The target was a 2Fe-2S iron-sulfur cluster-binding protein from Anthocerotibacteraceae.

Target sequence: MNQGFQSYRVNFTKSRRQVTVEEWFTLNLAARKAGLEIPTDCCHGVCGTCEVWTKQQGLVRACITLVSEDVEVQF

Starting antibody Fv, numbered sequentially along each chain: VH: QVQLQESGAEVMKPGASVKISCKATGYSSSSYIMEWMKQRPGGGLEYIGEILPLFGDTYYNEKFKGKATFTADTSSNTAYMQLSSLTSEDSAVYYCARYFPVLQYWGQGTTLTVSS VL: DIELTQSPATLSVTPGDSVSLSCRASQSVDELLHWYQQKSHEPPRLLIKYASRLQSGIPSRFSGSGSGTDFTLSINSVETEDFGMYFCGQDDDDDITFGGGTKLEIK

Computed backbone of the complex, before any changes:
């Protein structure tokens, strides 16, 4: 039995940074773990300032998008 | 308000070097990529490369390797581009632009004239 | 490198006309294609991001469409301040590239 959540790799392709995070991280939190800071104004995903492009899902709001697979983020 | 202020216009002789600065205000610049572009008169934009100040990581378009060198001073929120061994082909306007996560903030441009 | 080909090179119109500018990529860039306006002696200004998303502060007469290799910038009812150069740019690849531009000029 695993001791925690499934982990996934998040590859920030523009900055050339990569981190491994647990499946309940948001993309915004994954970026922070990589030393990056995705802009956010409202922290609720309603204003659109945290929009980033991902290979897997297209344009998403990083502050509310959970990591559920290995993902490539254009950031 | 995010602003990028570049250093002033330069007139240089062939063979010299020049250092162009780009000062960021309205945010901490260390966690955000700074891009550099070149535009010759009547021409399109060319990508030179970038720096991520927090880590000091740089990436250069192959055409500009050996020509351009990027540095940053995180304490002053300033990125630098040095151009070496200047020729007339280096006469252009040079822009810094902040990746956020698109190129929405641009410096005013630095005009470089290289003449004998 | 991903080559961006813009057409036409020049577009002559009267204020009030509606126009479309084309940008074609040599390979798919998904939606990672952005449109910029540049007036004389000014830096580029971001108009459209991610092919179709209007940048904050840009008039709603500007719109963008396309995905993959074929992209269009549309201006509904051109105004006098719209004359100038328009560039597409892609950042899907490690090397950012820009199109050669379309000049929008008064007829």

All structures here were predicted, and every verdict on binding was computed from those models rather than measured.

## Design 1

VL E31Y replaced a glutamate resting against target Trp53, and VL I96T an isoleucine that grazed target Lys14. The design ranked level with the starting Fv, which remained the template, the best design so far. VL Tyr31 kept the Trp53 contact and VL Thr96 hydrogen-bonded to Lys14, with no net benefit.

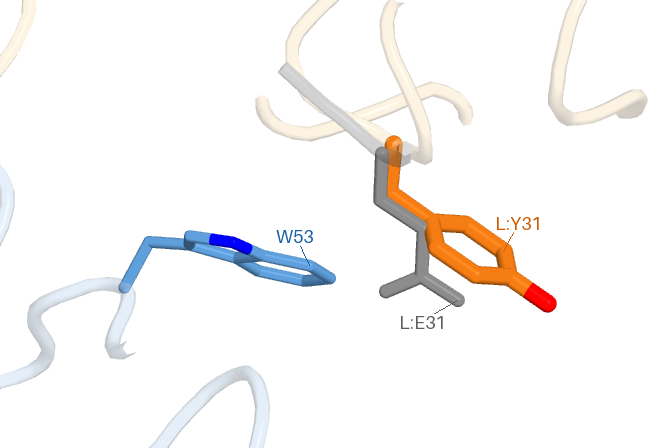
VL E31Y beside target Trp53, with the old side chain gray, the new one orange and the target blue. The close-ups each come from a single predicted structure, whose polar contacts are dashed; the discussion ignores those that don't recur across predictions.

## Design 2

VH L54F was paired with VL L32I. VH Leu54 had only brushed target Gly35, while VL Leu32 lay against target Trp53 and Gln74. Predicted binding hardly moved. Both replacements reproduced the old contacts, so these hydrophobic swaps probably offered nothing new.

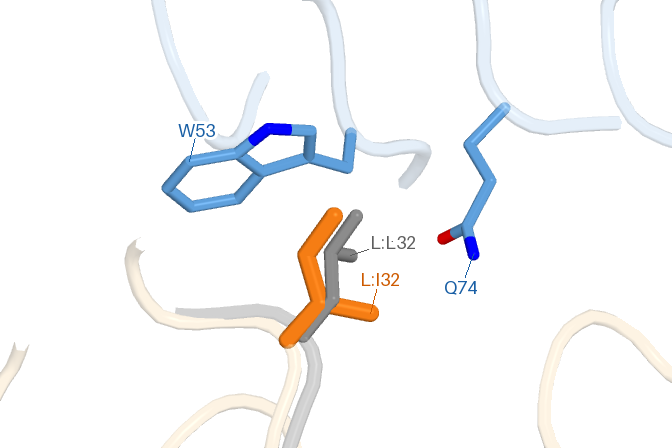
VL L32I with target Trp53 and Gln74.

## Design 3

VH F55N removed a ring lying on target Arg17, and VL R53T removed an arginine that salt-bridged target Glu51 and leaned on Leu59. The prediction was essentially a tie. Both smaller residues made only marginal contact, but VL Glu31 gained a hydrogen bond to target Trp53, which may have compensated.

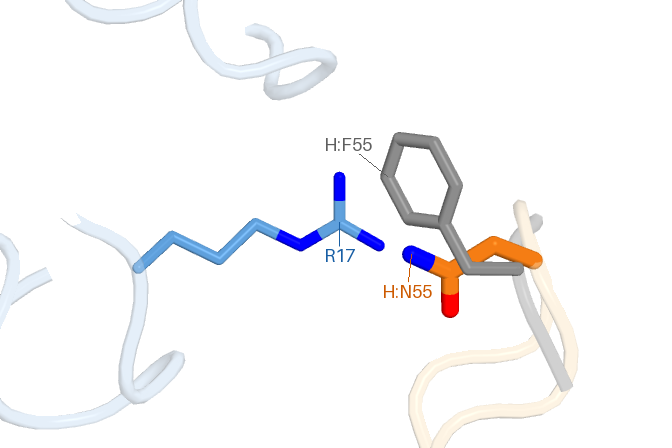
VH F55N near target Arg17, with the old binder overlaid on the new pose.

## Design 4

VH E50W and VL D91N each removed an acid. VH Glu50 had formed salt bridges with target Lys14 and Arg16, and the backbone of VL Asp91 had hydrogen-bonded to target Gln74. This design ranked far worse, and no binding pose could be reliably modelled. Added bulk or lost charge could have been responsible, but the edits were not separated.

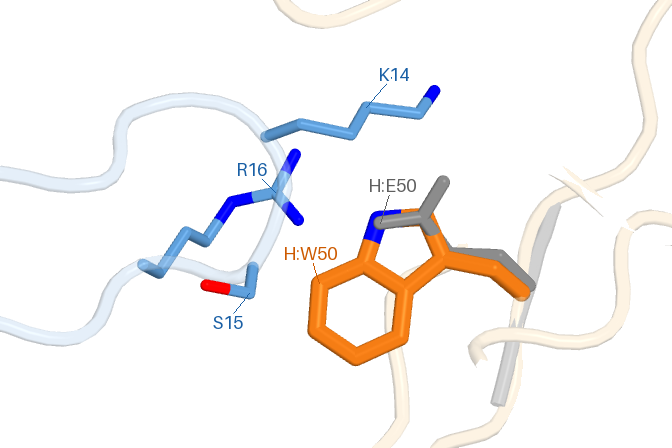
VH E50W overlaid on the template's pose, near target Lys14, Ser15 and Arg16.

## Design 5

VH I33V trimmed a side chain touching target Lys14 and Ser15, while VL Y50E replaced a ring set against target Trp53 and Leu59. The pair was expected to reduce affinity sharply, and the Fv's placement became uncertain. A carboxylate plausibly suited that hydrophobic patch poorly, though the VH edit may have contributed.

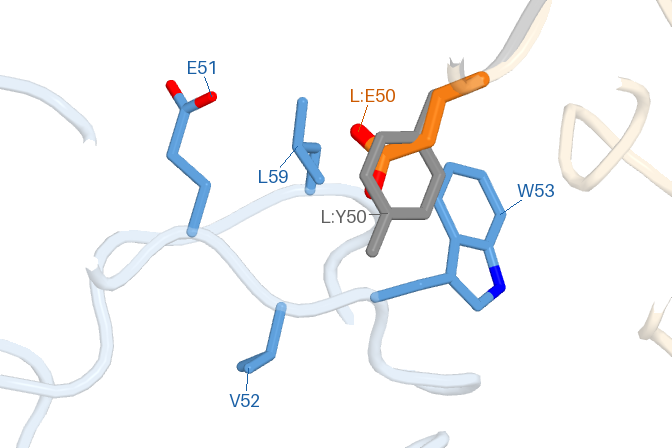
VL Y50E overlaid on the template's pose, near target Glu51, Val52, Trp53 and Leu59.

## Design 6

VH E50Y and VL D91Y put tyrosines in place of the acids engaging target Lys14 and Arg16 (from VH) and Gln74 (from VL). The result came out far behind in the prediction, without a dependable pose. As in design 4, two acids had gone and bulk had been added, so neither position could be blamed alone.

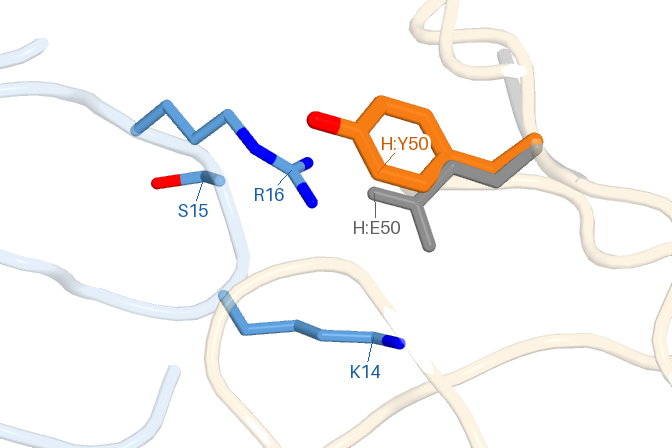
VH E50Y overlaid on the template's pose, near target Lys14, Ser15 and Arg16.

## Design 7

VH D57E lengthened the acid paired with target Arg17, and VL L32Y enlarged the leucine against target Trp53 and Gln74. The ranking stayed about the same. Both residues kept their partners, and extra contacts appeared, including a hydrogen bond from VL Tyr50 to target Gln74. More contacts evidently did not guarantee a better rank.

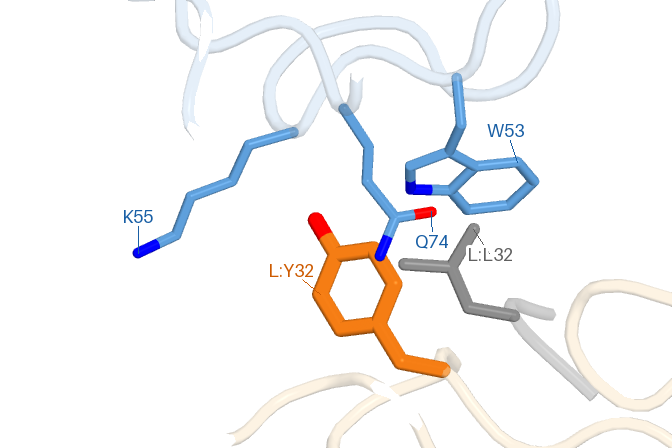
VL L32Y with target Trp53, Lys55 and Gln74.

## Design 8

VH F55Y added a hydroxyl to the ring on target Arg17, and VL L32F replaced the leucine beside target Trp53 and Gln74. This Fv was predicted to bind more weakly. The contacts did not explain why: the old ones survived, and VH Tyr55 even added a hydrogen bond to the backbone of target Ala34.

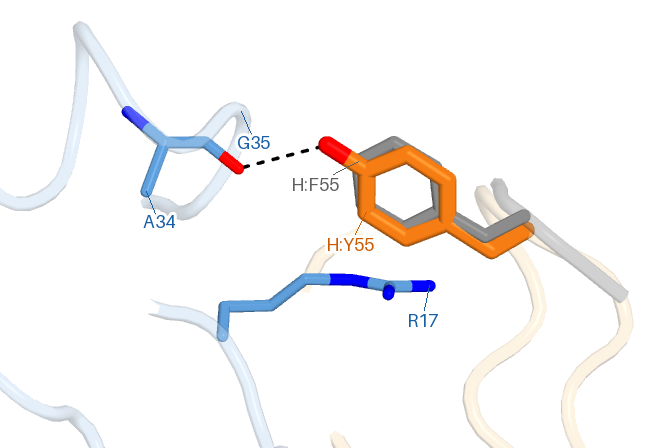
VH F55Y with target Arg17, Ala34 and Gly35.

## Design 9

VL E31G and VL L32V shrank two neighbours on target Trp53, the second of which also reached Gln74. Expected affinity was little changed. VL Gly31 scarcely met Trp53, while VL Val32 held it but lost Gln74, suggesting that neither position needed a large side chain.

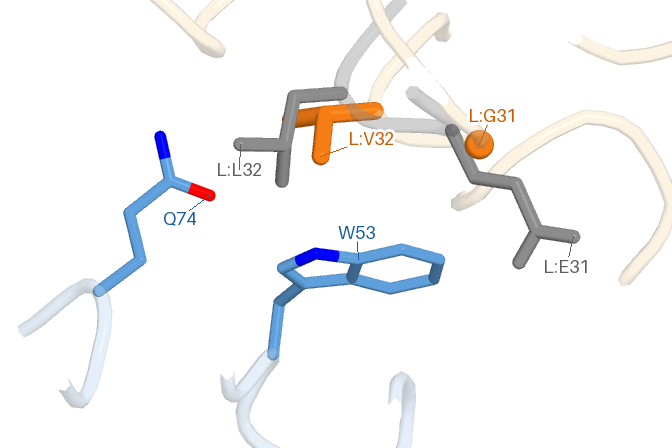
VL E31G and L32V with target Trp53 and Gln74.

## Design 10

VL Y50S took away the ring against target Trp53 and Leu59, and VL R53K swapped the base contacting target Glu51 and Leu59. The design ranked worse. VL Lys53 preserved both contacts and VL Lys49 gained a salt bridge to Glu51, but VL Ser50 reached only Leu59. Lost aromatic packing against Trp53 seemed the likeliest cost.

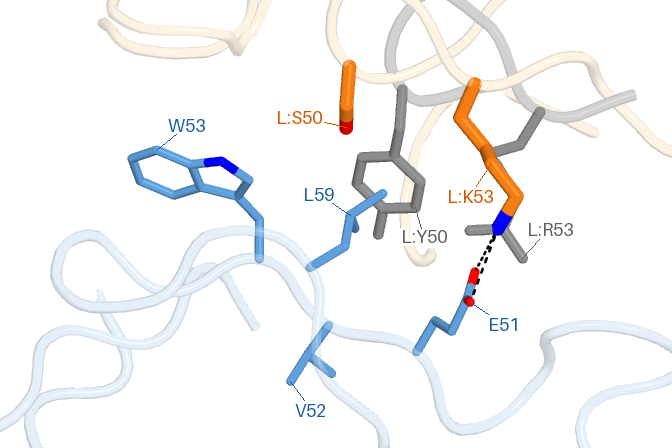
VL Y50S and R53K with target Glu51, Val52, Trp53 and Leu59.

## Design 11

VH D57N neutralized the partner of target Arg17. VL D30E extended an aspartate that touched target Trp53 and paired with Lys55. The design came out even in the prediction. Both salt bridges disappeared, leaving only glancing contacts, so they had probably contributed little, as is common when water competes for the charges.

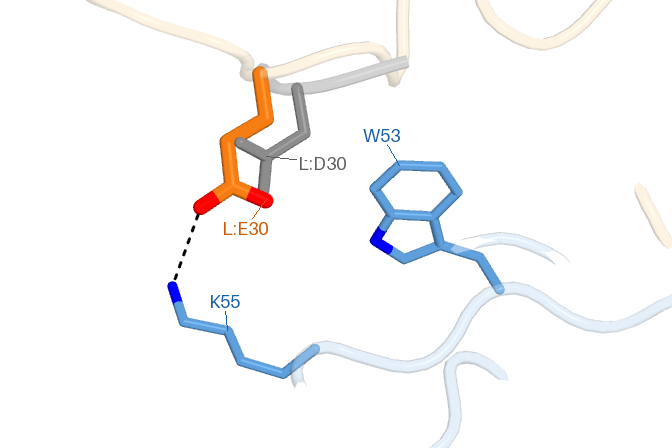
VL D30E with target Trp53 and Lys55.

## Design 12

VL D30L replaced the same aspartate at target Trp53 and Lys55, and VL D94E lengthened the acid bridging to target Arg16. No real change in affinity was predicted. VL Leu30 merely skimmed Trp53, as VL Glu94 did Arg16, so these salt bridges also appeared dispensable.

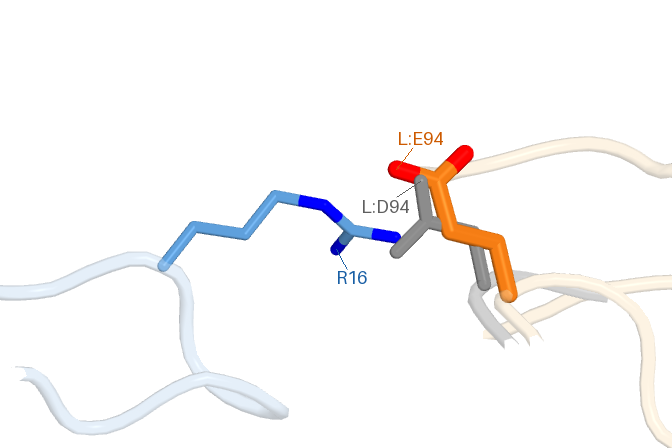
VL D94E with target Arg16.

## Design 13

VH L54R replaced the leucine that brushed target Gly35, and VH F100V shrank the ring resting on target Pro39. The design ranked better and became the template, carrying both edits forward.

VH Arg54 settled against Gly35 and hydrogen-bonded to its backbone, while VH Val100 hardly reached Pro39. Nearby, VH Ser29 bonded to target Glu37, and VH Ser31 engaged target Gly35 and Leu36. Arginine offered hydrogen-bond donors that leucine and phenylalanine side chains lacked, and the smaller valine may have let this target loop sit closer. Neither edit was tested alone.

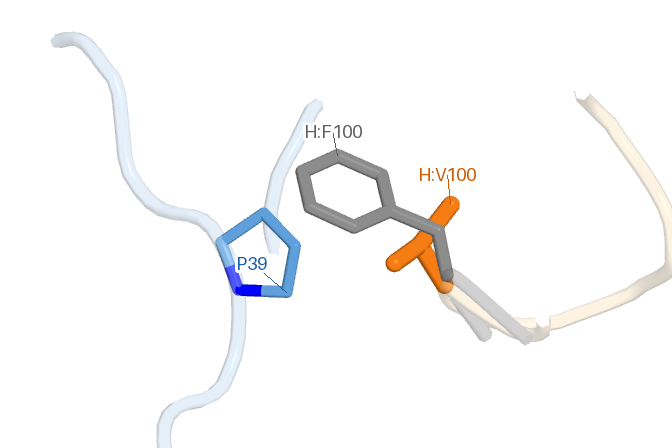
VH F100V with target Pro39.

## Design 14

VL Y50F removed the hydroxyl from the ring on target Trp53 and Leu59. VL R53N replaced the arginine that contacted target Glu51 and Leu59 but sat near the like-charged Arg61. Together they were expected to reduce affinity.

VL Phe50 kept its packing, but VL Asn53 lost the salt bridge, and VH Tyr99 and VL Asp91 each lost a hydrogen bond to target Gln74. Since design 3 had tolerated losing that bridge, the missing hydroxyl or the disturbance around Gln74 may have mattered.

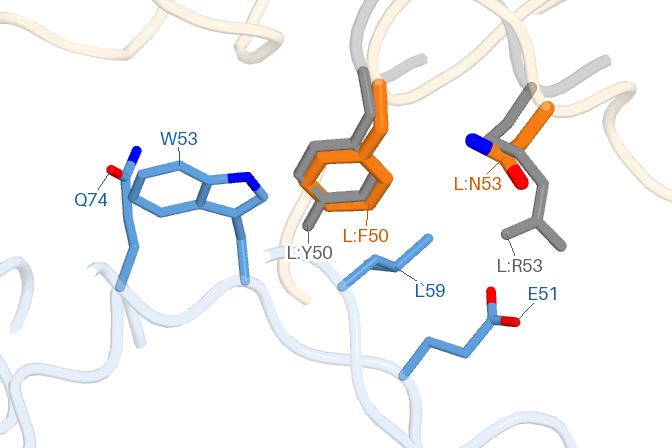
VL Y50F and R53N with target Glu51, Trp53, Leu59 and Gln74.

## Design 15

VH Y32M replaced a tyrosine touching target Glu37, Pro39 and Phe75, and VH E50Y removed the acid bridging target Lys14 and Arg16. The design ranked alongside the template.

VH Met32 retained contact with Glu37 and Pro39, and VH Tyr50 lay against Lys14 and hydrogen-bonded to its backbone. VH Tyr27 gained contacts as VH Arg54 lost them. An acid at VH 50 was thus not essential here, which cast suspicion on the VL Asp91 edits in designs 4 and 6, although the template had since changed.

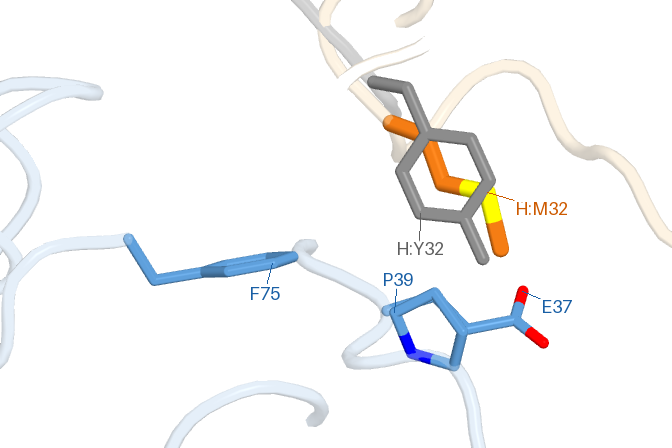
VH Y32M with target Glu37, Pro39 and Phe75.

## Design 16

VH Y32K and VH Y99D traded rings for charges. VH Tyr32 had contacted target Glu37, Pro39 and Phe75, while VH Tyr99 touched target Lys14 and Phe75 and hydrogen-bonded to Gln74. Predicted binding was about the same. VH Lys32 paired with Glu37, and VH Asp99 and VL Asp91 with Lys14. However, VH Glu35 and Glu50 lost their bridges to Lys14, so the lysine had apparently just exchanged partners.

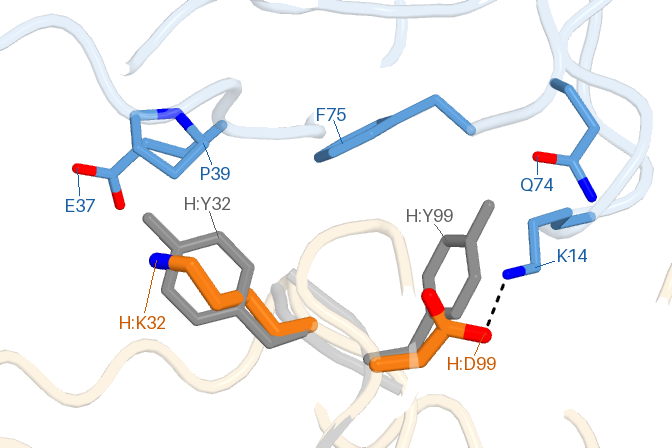
VH Y32K and Y99D with target Lys14, Glu37, Pro39, Gln74 and Phe75.

## Design 17

VH S28T altered a residue with no lasting target contact. VH Y99F removed the hydroxyl from the tyrosine that touched target Lys14 and Phe75 and hydrogen-bonded to Gln74. This Fv was predicted to bind more tightly, and both edits entered the template.

VH Phe99 rested against Lys14 and Gln74, while VH Thr28 still made no stable contact. VH Arg54 gained a salt bridge to target Glu37, and VH Ser31 switched its hydrogen bond from the backbone of target Gly35 to that of Glu37. This adjustment may have outweighed the lost bonds, though either edit could have prompted it.

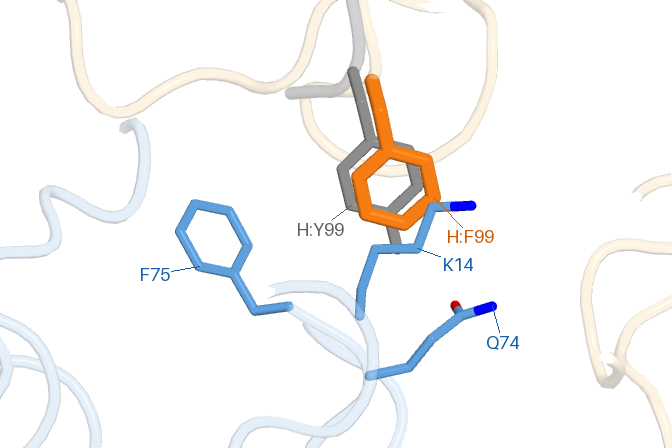
VH Y99F with target Lys14, Gln74 and Phe75.

## Design 18

VH I33W enlarged a residue against target Lys14, and VL K49H changed a framework lysine at the fringe of target Glu51. The design fell far behind in the prediction. VH Trp33 touched target Lys14 and Ser15, and VL His49 had no consistent partner. The pose shifted, breaking the hold of VH Ser29 and Ser31 on target Leu36 and Glu37. The bulky indole may have displaced the Fv, though it was not tested alone.

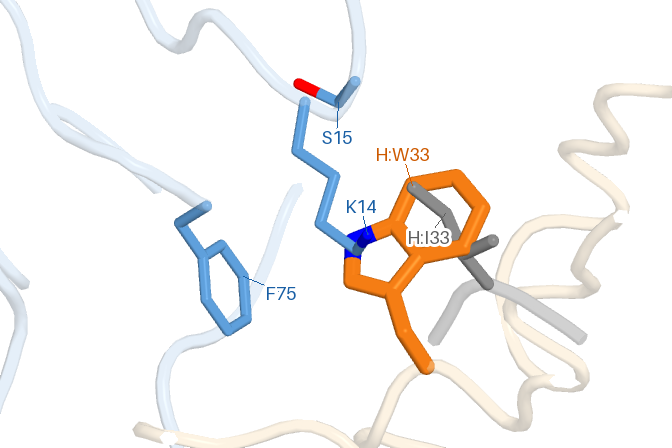
VH I33W with target Lys14, Ser15 and Phe75.

## The final design and its lessons

Design 17 was the best overall. It carried VH S28T, L54R, Y99F and F100V and ranked far better than the starting Fv, with an interface modelled at moderate confidence.

Final sequence: VH: QVQLQESGAEVMKPGASVKISCKATGYTSSSYIMEWMKQRPGGGLEYIGEILPRFGDTYYNEKFKGKATFTADTSSNTAYMQLSSLTSEDSAVYYCARFVPVLQYWGQGTTLTVSS VL: DIELTQSPATLSVTPGDSVSLSCRASQSVDELLHWYQQKSHEPPRLLIKYASRLQSGIPSRFSGSGSGTDFTLSINSVETEDFGMYFCGQDDDDDITFGGGTKLEIK

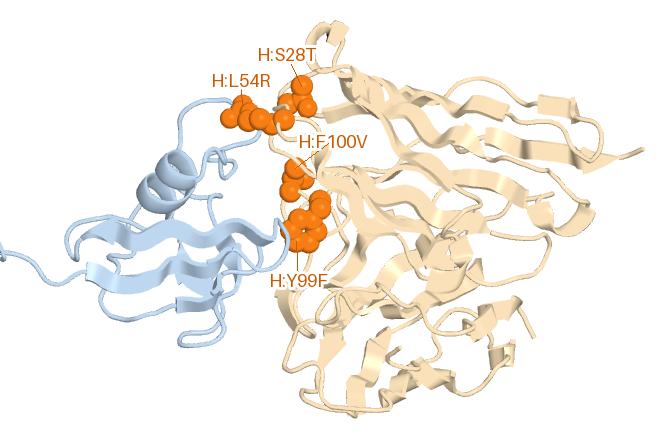
The final complex, with the target pale blue, the binder pale orange and the side chains changed from the start as orange spheres.

The predictions favored polar contacts with the target loop from Gly35 to Glu37, supplied by VH Ser29, Ser31 and Arg54. Both improvements added such contacts. Beside them, VH Tyr27, Tyr32, Val100 and Pro101 gave target Pro39 and Phe75 nonpolar surfaces to rest on. Around target Lys14, the best model placed VH Ile33 and Phe99 for packing and VH Glu35 and Glu50 for charge, although other arrangements there ranked equally on the preceding template.

On the VL side, the predictions favored keeping Tyr50 against target Trp53 and Leu59, and Asp91 beside target Gln74. Every design that altered either fell behind, always with a second edit present. VL positions 30, 31 and 94 and VH 57 were more forgiving, and VL 32 accepted isoleucine, valine or tyrosine.

The changes to avoid, as far as paired edits could show, were tryptophan at VH 33, a small or acidic residue at VL 50, and replacing VH Glu50 and VL Asp91 together.